# Antibody Fv substitutions against small ribosomal subunit protein bS6

The target was bacterial small ribosomal subunit protein bS6: MAENGRHEYELVYILHPDMDEEGILALNERLGQIVQEQQGEVTTTELWGRRTLAYPIQKHFEGHYVLHRFLLPPEATGEIDRFLRLNENVLRHLMLRLDK

The starting Fv, numbered sequentially along each chain, was: VH: EVQLVESGGGLVQPGGSLRLSCAASGLDFDDYAMRWVRQAPGKGLEWVSLITYDGDTYYADSVKGRFIISRHNSKNILYLQMNSLRAEDTAVYFCARTTFLGWFQVWGQGTAVTVSA VL: DIQLTQSPSFLSASVGDRVTITCRASQGDSFFMAWYQQKPGRAPKLLIYAADRLQSGVPSRFSGSGSGTVFTLTISSLQPEDFATYYCQQQYRHELTFGQGTKLEIK

Computed backbone of the complex, before any changes:
């Protein structure tokens, strides 16, 4: 069941390998702000570090992996998706709803 | 939800050709990379080919130059054109959908290819 | 190329037993280590990803562990439906390597 009209989501995204730590943390902070503005709450942030990709994306063989879990109203998922799609340093992202 | 169904397998002579198809049902076909994996009778799994969602292609050394992977995204069909077939290509061929994370969450049931004189 | 060696190649055990299958990689990244179950005549099924994360819908009796070059799959209490062949998988860029498989028979 949703909590106060919110569902739990897991988001994994891959950032351009040339991003530095400050850029990564700034992006994470901005995403957290957007989640809060959309009446959500980030519950987990994991920095998985620079790793090889499962397949090349835009000719890159490595990238920085980040995982978030958050509670979010389902109507707000579009804002998170838009933020990531518009950021040129985000190579790929996948958002999954965790409740069964 | 997402289902993959392979077809096109059969018996073929060495040096011959076959085209395998993998029909996907679901709305997400063109957001995913697709792979072919094969399994010879009584043997383990062997990766064959990859096509990314952008259309880039990659092959195992054992098939490079003989096999061509392609996709038709509007029809939700993945293809494997197999040319210059050899006895060692005899296997069940599976198509599989993968995310950029690399793990195979969805597999087809396979189509059998037999290459013998 | 990455080489994966599973041990044992064959295992016979009773319902209720705890079983452990080991996968040794010539080199590896735990993030890309996965375990699959395959029953005769069927496609493989993902059990464990990123070395220790359970795929949705997989019973909690399955678990994975390990890092570096040695990884394990554990079934804490073997059930009749668990007899199958198990494969570890490692990935480097676009290339996949599977272990040779471990056939688990239940007495």
């Amino acid at each position: 069941m949703a909590e106060n009209g919110r569902h739990e989501y897991e988001l994994v995204y891959i950032l351009h390998p040339d991003m530095d730590e400050e850029g990564i943390l700034a992006l994470n902070e901005r995403l957290g702000q957007i989640v809060q503005e959309q009446q959500g709450e980030v519950t987990t942030t994991e920095l998985w570090g620079r790793r090889t990709l499962a397949y090349p994306i835009q000719k890159h063989f490595e990238g920085h992996y980040v995982l978030h879990r958050f509670l979010l109203p389902p109507e707000a998922t579009g804002e998170i998706d838009r933020f990531l799609r518009l950021n040129e340093n985000v190579l790929r992202h996948l958002m999954l709803r965790l409740d069964k | 939800e997402v289902q993959l169904v392979e077809s096109g397998g059969g018996l073929v002579q060495p040096g011959g050709s076959l085209r395998l198809s993998c029909a996907a049902s679901g709305l997400d076909f063109d957001d995913y990379a697709m792979r072919w994996v094969r399994q010879a009778p009584g043997k383990g799994l062997e990766w064959v080919s990859l096509i990314t969602y952008d259309g880039d292609t990659y092959y195992a050394d054992s098939v490079k130059g003989r096999f061509i992977i392609s996709r038709h995204n509007s029809k939700n069909i993945l293809y494997l054109q197999m040319n210059s077939l050899r006895a060692e290509d005899t296997a069940v061929y599976f198509c599989a959908r993968t995310t950029f994370l690399g793990w195979f969450q969805v597999w087809g049931q396979g189509t059998a290819v037999t290459v013998s004189a | 190329d990455i080489q994966l060696t599973q041990s044992p190649s064959f295992l016979s055990a009773s319902v209720g037993d705890r079983v452990t299958i080991t996968c040794r990689a010539s080199q590896g990244d735990s993030f890309f280590m996965a375990w699959y179950q395959q029953k005769p005549g069927r496609a493989p099924k993902l059990l464990i990803y990123a070395a220790d994360r359970l795929q949705s819908g997989v019973p909690s009796r399955f678990s994975g562990s390990g890092s570096g070059t040695v990884f394990t799959l554990t079934i804490s209490s073997l059930q009749p439906e668990d007899f199958a062949t198990y494969y570890c998988q490692q990935q480097y860029r676009h290339e996949l390597t599977f272990g040779q498989g471990t056939k688990l028979e239940i007495k």

All structures and effects on binding described here were computed, and none has been tested by experiment.

## Heavy Y53R

The first variant replaced heavy Y53, in CDR-H2, with arginine. Its original contacts were unknown, because the starting Fv could not be placed reliably on the target. The substitution was predicted to be neutral. Placement stayed uncertain, and the starting design remained the current lead.

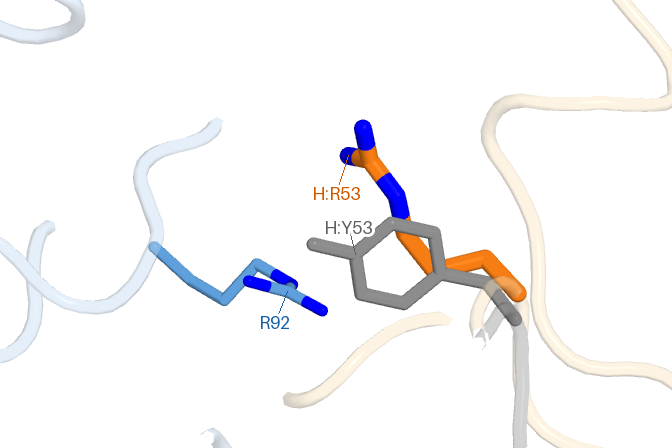
Heavy Y53R near target R92, with the old side chain in gray, the new one in orange and the target in blue. Dashes in these pictures mark polar contacts in a single prediction; the description keeps to bonds found in a majority of the models.

## Light D29N

Light D29, in CDR-L1, likewise had no assignable partner when asparagine removed its charge. Predicted binding was essentially unchanged. N29 made no consistent contact with the target and was not kept.

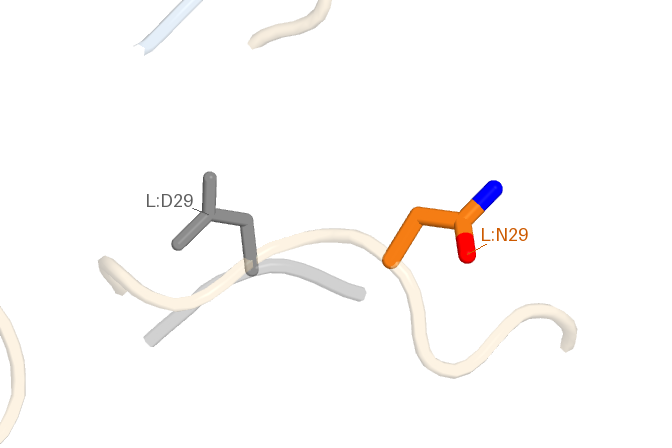
Light D29N, with the old binder overlaid on the new pose and no target residue close enough to draw.

## Heavy Y32G, A33P and F100W with light R93K

This variant altered CDR-H1, CDR-H3 and CDR-L3, all at positions with unknown contacts. It was less likely to bind, by the model, and was dropped. Its placement was also unreliable, so no contact explained the loss, although adjacent glycine and proline could have disturbed the shape of CDR-H1.

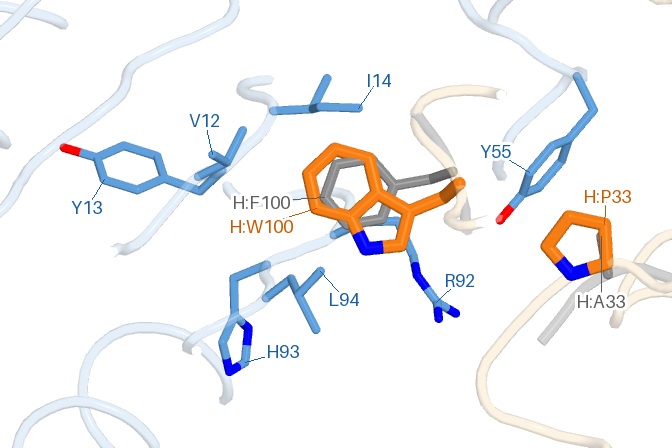
Heavy F100W and A33P with target V12, I14, Y55 and R92 to L94.

## Heavy R35F with light F32Q

Heavy CDR-H1 traded a charge for an aromatic ring, while light CDR-L1 traded a ring for an amide. Neither original residue had a defined partner. The pair brought no predicted gain or loss, left the docking unresolved and was set aside.

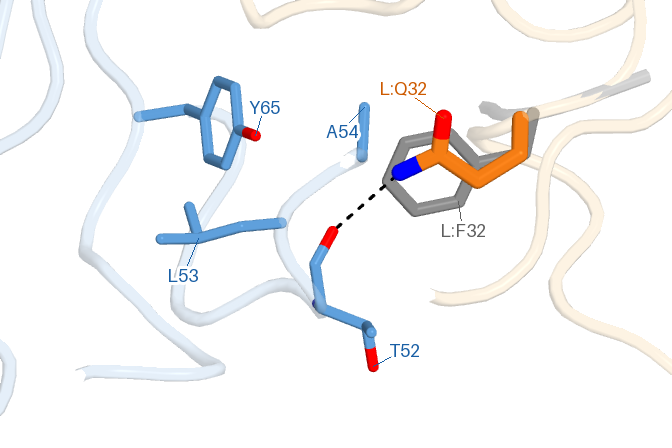
Light F32Q with target T52, L53, A54 and Y65.

## Heavy Y58V and T99I with light D29E and F31Q

These substitutions removed rings from CDR-H2 and CDR-L1, added a hydrophobic side chain to CDR-H3 and lengthened an acid, still without known contacts. The combination was predicted to be deleterious. No trustworthy complex emerged to show why, and the starting design stayed.

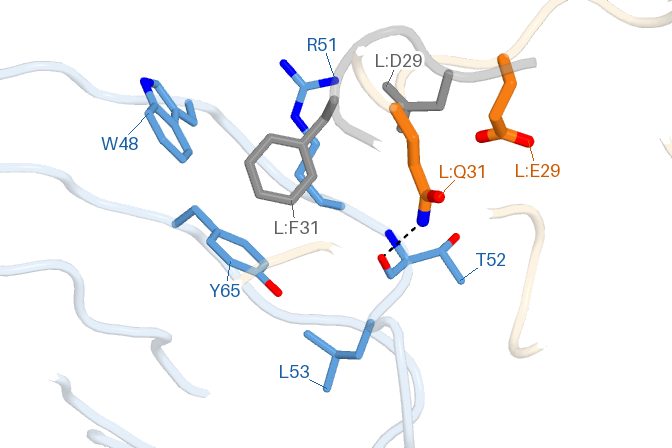
Light F31Q and D29E with target W48, R51, T52, L53 and Y65.

## Heavy G102L with light F32L

Leucine went into both CDR-H3 and CDR-L1, replacing residues whose partners were undefined. Predicted affinity stayed about level. Heavy L102 rested against target A54, while light L32 found no lasting partner, and neither was retained.

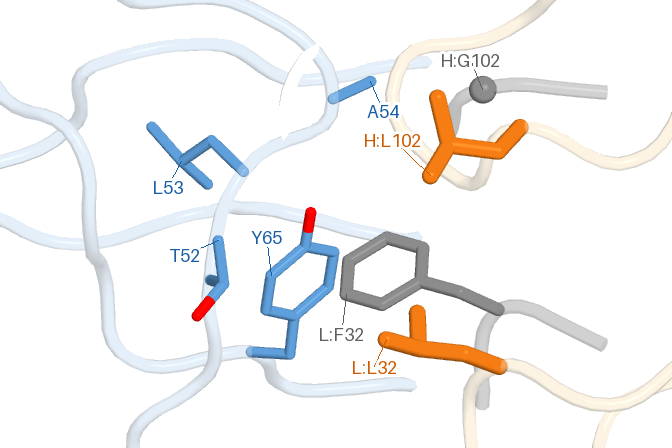
Light F32L and heavy G102L with target T52, L53, A54 and Y65.

## Heavy F100I with light F31H

Two phenylalanines of the still unplaced Fv were replaced, in CDR-H3 and CDR-L1. Predicted binding was stronger, and this variant became the current lead.

A defined interface now appeared. Heavy I100 sat against V12, I14, R92 and H93 on the target's sheet, with its backbone hydrogen-bonded to target Y65. Light H31 lay against target W48 and hydrogen-bonded to target R51. A branched aliphatic side chain plausibly fitted the sheet better than a flat ring, while histidine offered both a ring and polar atoms. Their separate contributions were not resolved.

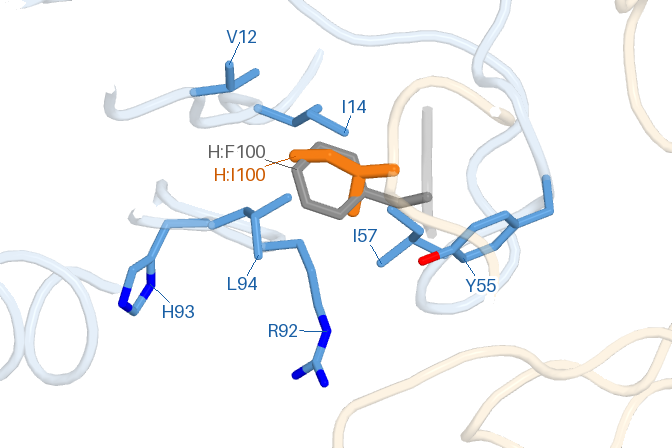
Heavy F100I with target V12, I14, Y55, I57 and R92 to L94.

## Heavy D31E and D54E

In the current lead, heavy D31 formed salt bridges with target R85 and R92, and its backbone hydrogen-bonded to R92. Heavy D54 hydrogen-bonded to the backbone of target Q58. Lengthening both acids gave a predicted gain, and both were carried forward.

Heavy E54 now formed a salt bridge with R92, which heavy E31 only grazed. The extra methylene may have let CDR-H2 reach this arginine, though the gain belonged to the pair.

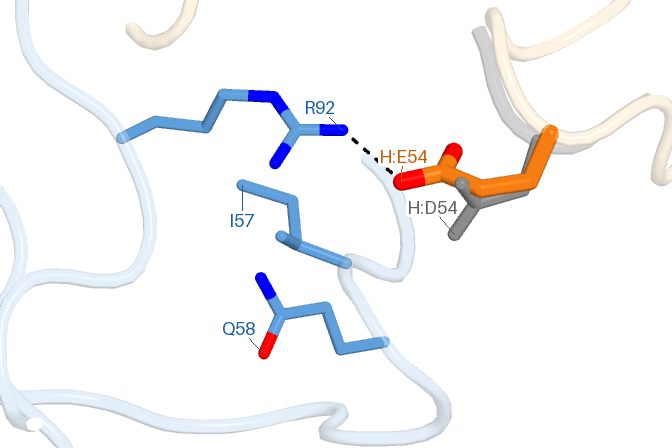
Heavy D54E with target I57, Q58 and R92.

## Heavy A33F and E54H with light H31V and Y49H

All four original residues were engaged: heavy A33 with target Y55, heavy E54 with target R92, light H31 with target W48, and the light framework residue Y49 with target E10, through packing and a hydrogen bond. Predicted affinity decreased sharply, and the variant was rejected.

The Fv could no longer be placed reliably. Crowding at Y55, removal of the salt bridge and altered light-chain packing were all plausible causes.

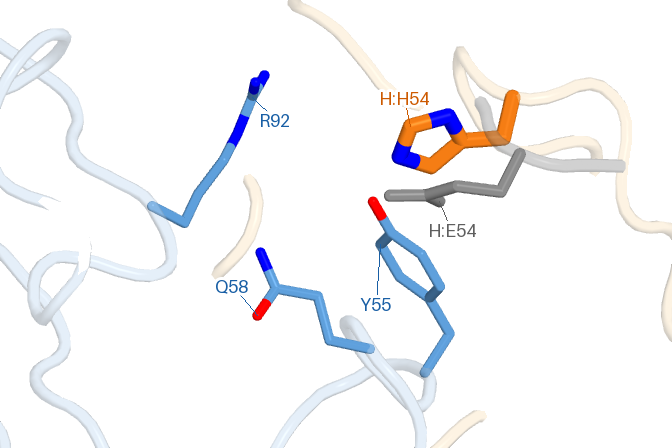
Heavy E54H with target Y55, Q58 and R92.

## Light D29N and S56G

Light D29 by now formed a salt bridge with target R51, while light S56, in CDR-L2, brushed target L98. Replacing both was predicted to be deleterious, so the current lead stood.

Neither new residue held a contact, and light H31 lost its packing against target W48. D29N alone had been neutral in the starting design, so the charge may have mattered only once CDR-L1 was seated beside R51. An effect of the glycine could not be excluded.

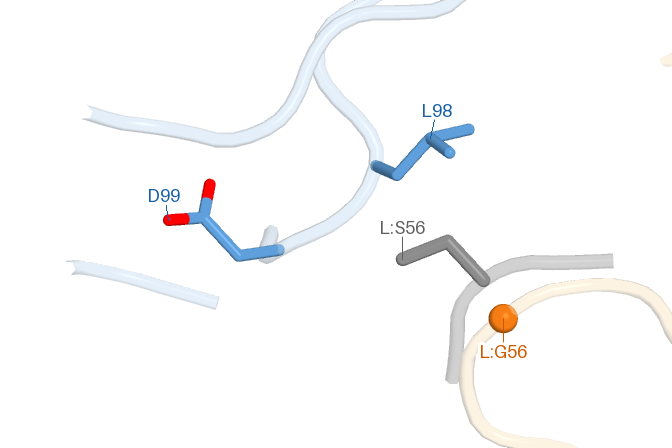
Light S56G with target L98 and D99.

## Light H31S and Y92H

Light H31 lay against target W48, and light Y92, in CDR-L3, against target T52. With smaller residues at both positions, predicted binding was weaker, and the pair was discarded.

Both new side chains only skimmed T52. Light F32 took over the W48 contact and the backbone of light S30 hydrogen-bonded to target R51, but the light D29 salt bridge and the light R93 contact with T52 disappeared. The loops apparently resettled without making up the loss.

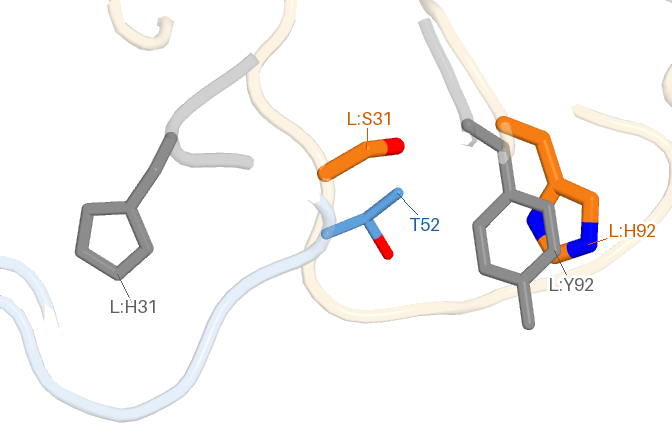
Light H31S and Y92H near target T52, with the old binder overlaid on the new pose.

## Heavy F29Q with light R93S

Heavy F29, in CDR-H1, had no regular target partner, and light R93 leaned on target T52. The two substitutions were predicted to be neutral and were not adopted.

Heavy Q29 lightly touched target R85, and light S93 skimmed target T52 to A54. Heavy R35 and light Q91 gained hydrogen bonds to the target's backbone, and light A50 met target W48, but heavy T98 left target Y55. These changes seemed to cancel.

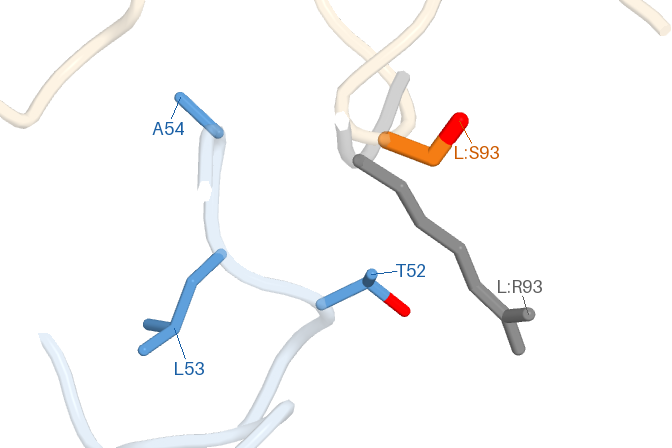
Light R93S with target T52, L53 and A54.

## Heavy W103F

Heavy W103, in CDR-H3, rested on target L96. With phenylalanine there, predicted affinity increased, and the substitution joined the current lead.

F103 made only light contact with target L94 and L96. Light F32 gained packing against target L53, while heavy Y32 lost L94. The smaller ring may have let the surrounding loops settle, since its own contacts did not explain the gain.

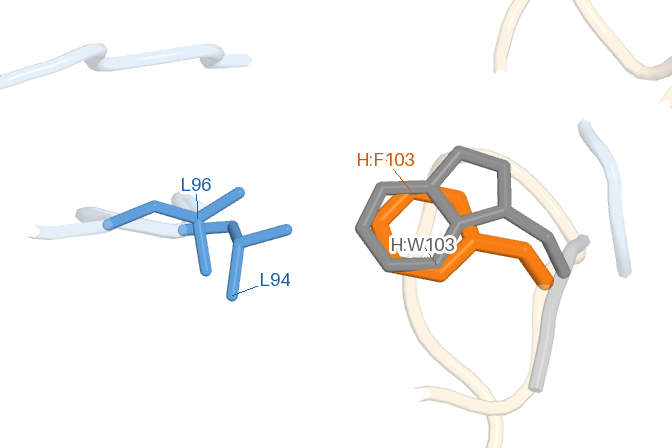
Heavy W103F with target L94 and L96.

## Heavy Y53D, Y58F and T98L with light Q91E

Heavy Y53, Y58 and T98 lay against target R92, P56 and Y55, respectively. Light Q91 touched target A54 and hydrogen-bonded to its backbone. The variant was more likely to bind, by the model, and all four substitutions were kept.

Heavy D53 formed a salt bridge with R92, a natural pairing that the arginine tried earlier could not offer. Heavy F58 and L98 preserved their packing with less polar side chains, and light E91 stayed against A54 without the hydrogen bond. Heavy T52 gained target Y55, light R53 gained target E10, and light H94 made a main-chain hydrogen bond with A54. Meanwhile, heavy D56 lost its salt bridge to target K59, and light F32 left target L53 and A54. No single substitution could be credited.

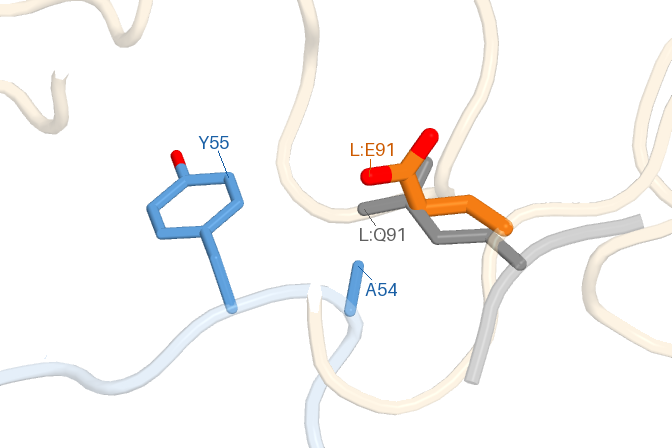
Light Q91E with target A54 and Y55.

## Light R93S

Light R93, still against target T52, was now replaced on its own. Predicted binding held steady, and the arginine stayed.

S93 made a main-chain hydrogen bond with target L53, heavy Y32 regained target L94, and light E91 lost target A54. Both serine variants suggested that the long basic side chain was dispensable.

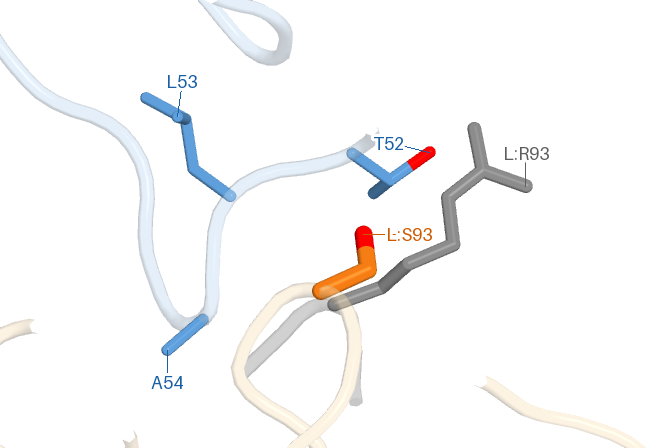
Light R93S with target T52, L53 and A54.

## Light Q55Y

Light Q55, in CDR-L2, had no persistent contact with the target. Tyrosine there was predicted to be beneficial and entered the current lead.

The new ring did not engage the target either, but light F32 regained target A54 and light Y49 gained packing against target E10. The effect was probably indirect, perhaps through support of neighboring binder residues.

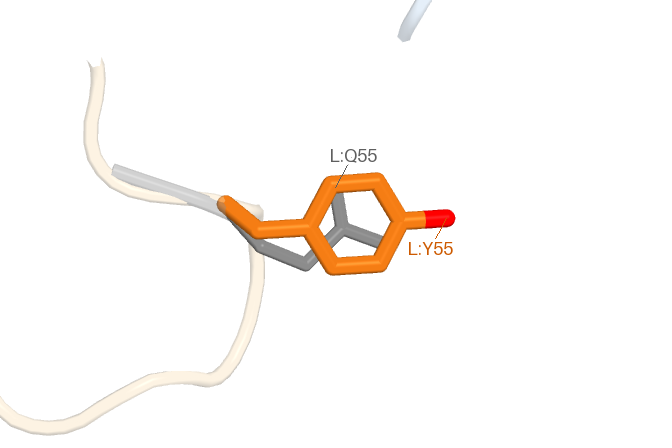
Light Q55Y, with no target residue close enough to draw.

## Light F32I and Y49R

Light F32 lay against target A54 and Y65. Light Y49 touched target E10 and L96 and hydrogen-bonded to E10. Replacing both rings gave a predicted loss, and the current lead was retained.

Light R49 formed a salt bridge with E10 and kept L96, but light I32 merely grazed target R51. Heavy I100 lost target V12 and Y55, along with its hydrogen bond to Y65. Heavy L101 gained target L94, and light R93 reached target L53 and F61, yet these additions apparently did not offset the loosening around I100.

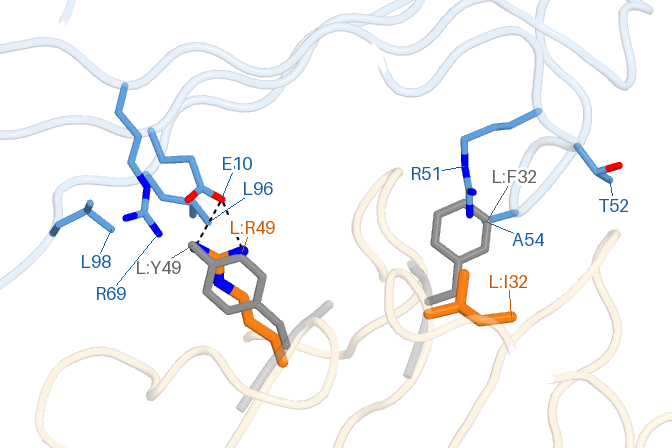
Light Y49R and F32I with target E10, R51, A54 and L96.

## Heavy A33V

Heavy A33 sat against target Y55, and valine added two methyl groups. The substitution was predicted to be neutral and was not kept. V33 held the same contact, suggesting room for a little more bulk but no benefit from it.

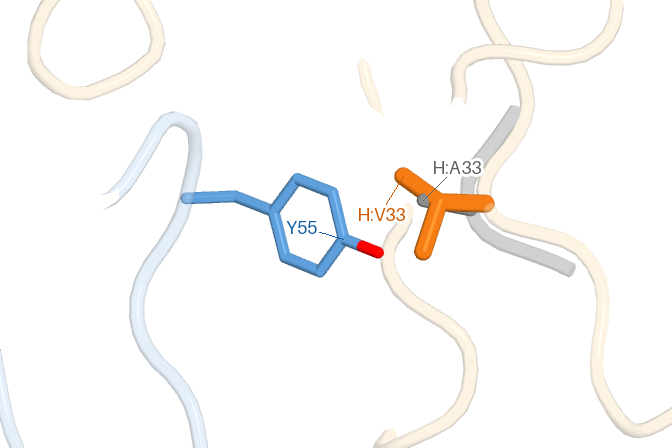
Heavy A33V with target Y55.

## The final design and what bS6 favored

The best design overall was the light Q55Y variant, which also carried heavy D31E, Y53D, D54E, Y58F, T98L, F100I and W103F and light F31H and Q91E. Its predicted binding was far stronger than that of the starting Fv, and its interface was modeled with confidence.

Its sequence was: VH: EVQLVESGGGLVQPGGSLRLSCAASGLDFDEYAMRWVRQAPGKGLEWVSLITDEGDTFYADSVKGRFIISRHNSKNILYLQMNSLRAEDTAVYFCARLTILGFFQVWGQGTAVTVSA VL: DIQLTQSPSFLSASVGDRVTITCRASQGDSHFMAWYQQKPGRAPKLLIYAADRLYSGVPSRFSGSGSGTVFTLTISSLQPEDFATYYCQQEYRHELTFGQGTKLEIK

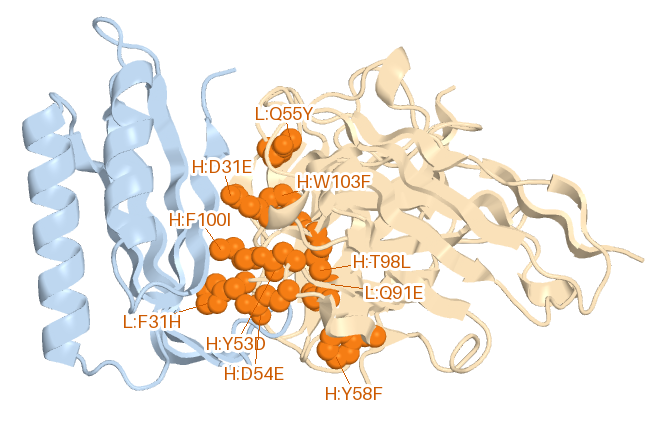
The whole final complex, with the target in pale blue, the binder in pale orange and side chains that differ from the start as orange spheres.

The predictions favored a hydrophobic CDR-H3 on the target's sheet. Aliphatic heavy I100 and L101 covered the patch around target V12, I14, Y65 and L94, and phenylalanine was preferred to tryptophan at heavy 103, beside target L96. Target Y55 and P56 accepted largely nonpolar packing from heavy L98, F58 and a small residue at heavy 33.

Around this center, the favored designs met target arginines with acids: heavy E31 at R85, heavy D53 and E54 at R92, and light D29 at R51. They also kept light-chain rings, with H31 against target W48 and R51, F32 against target A54 and Y65, and Y49 against target E10 and L96. Light R53 added salt bridges to target E10 and E46, although it sat close to the like charge of target R69.

The predictions argued against removing those acids or rings once the interface had formed, and against large or rigid residues at heavy 33, though this evidence came from combined substitutions. They also disfavored gaining a peripheral salt bridge at the expense of the packing around heavy I100.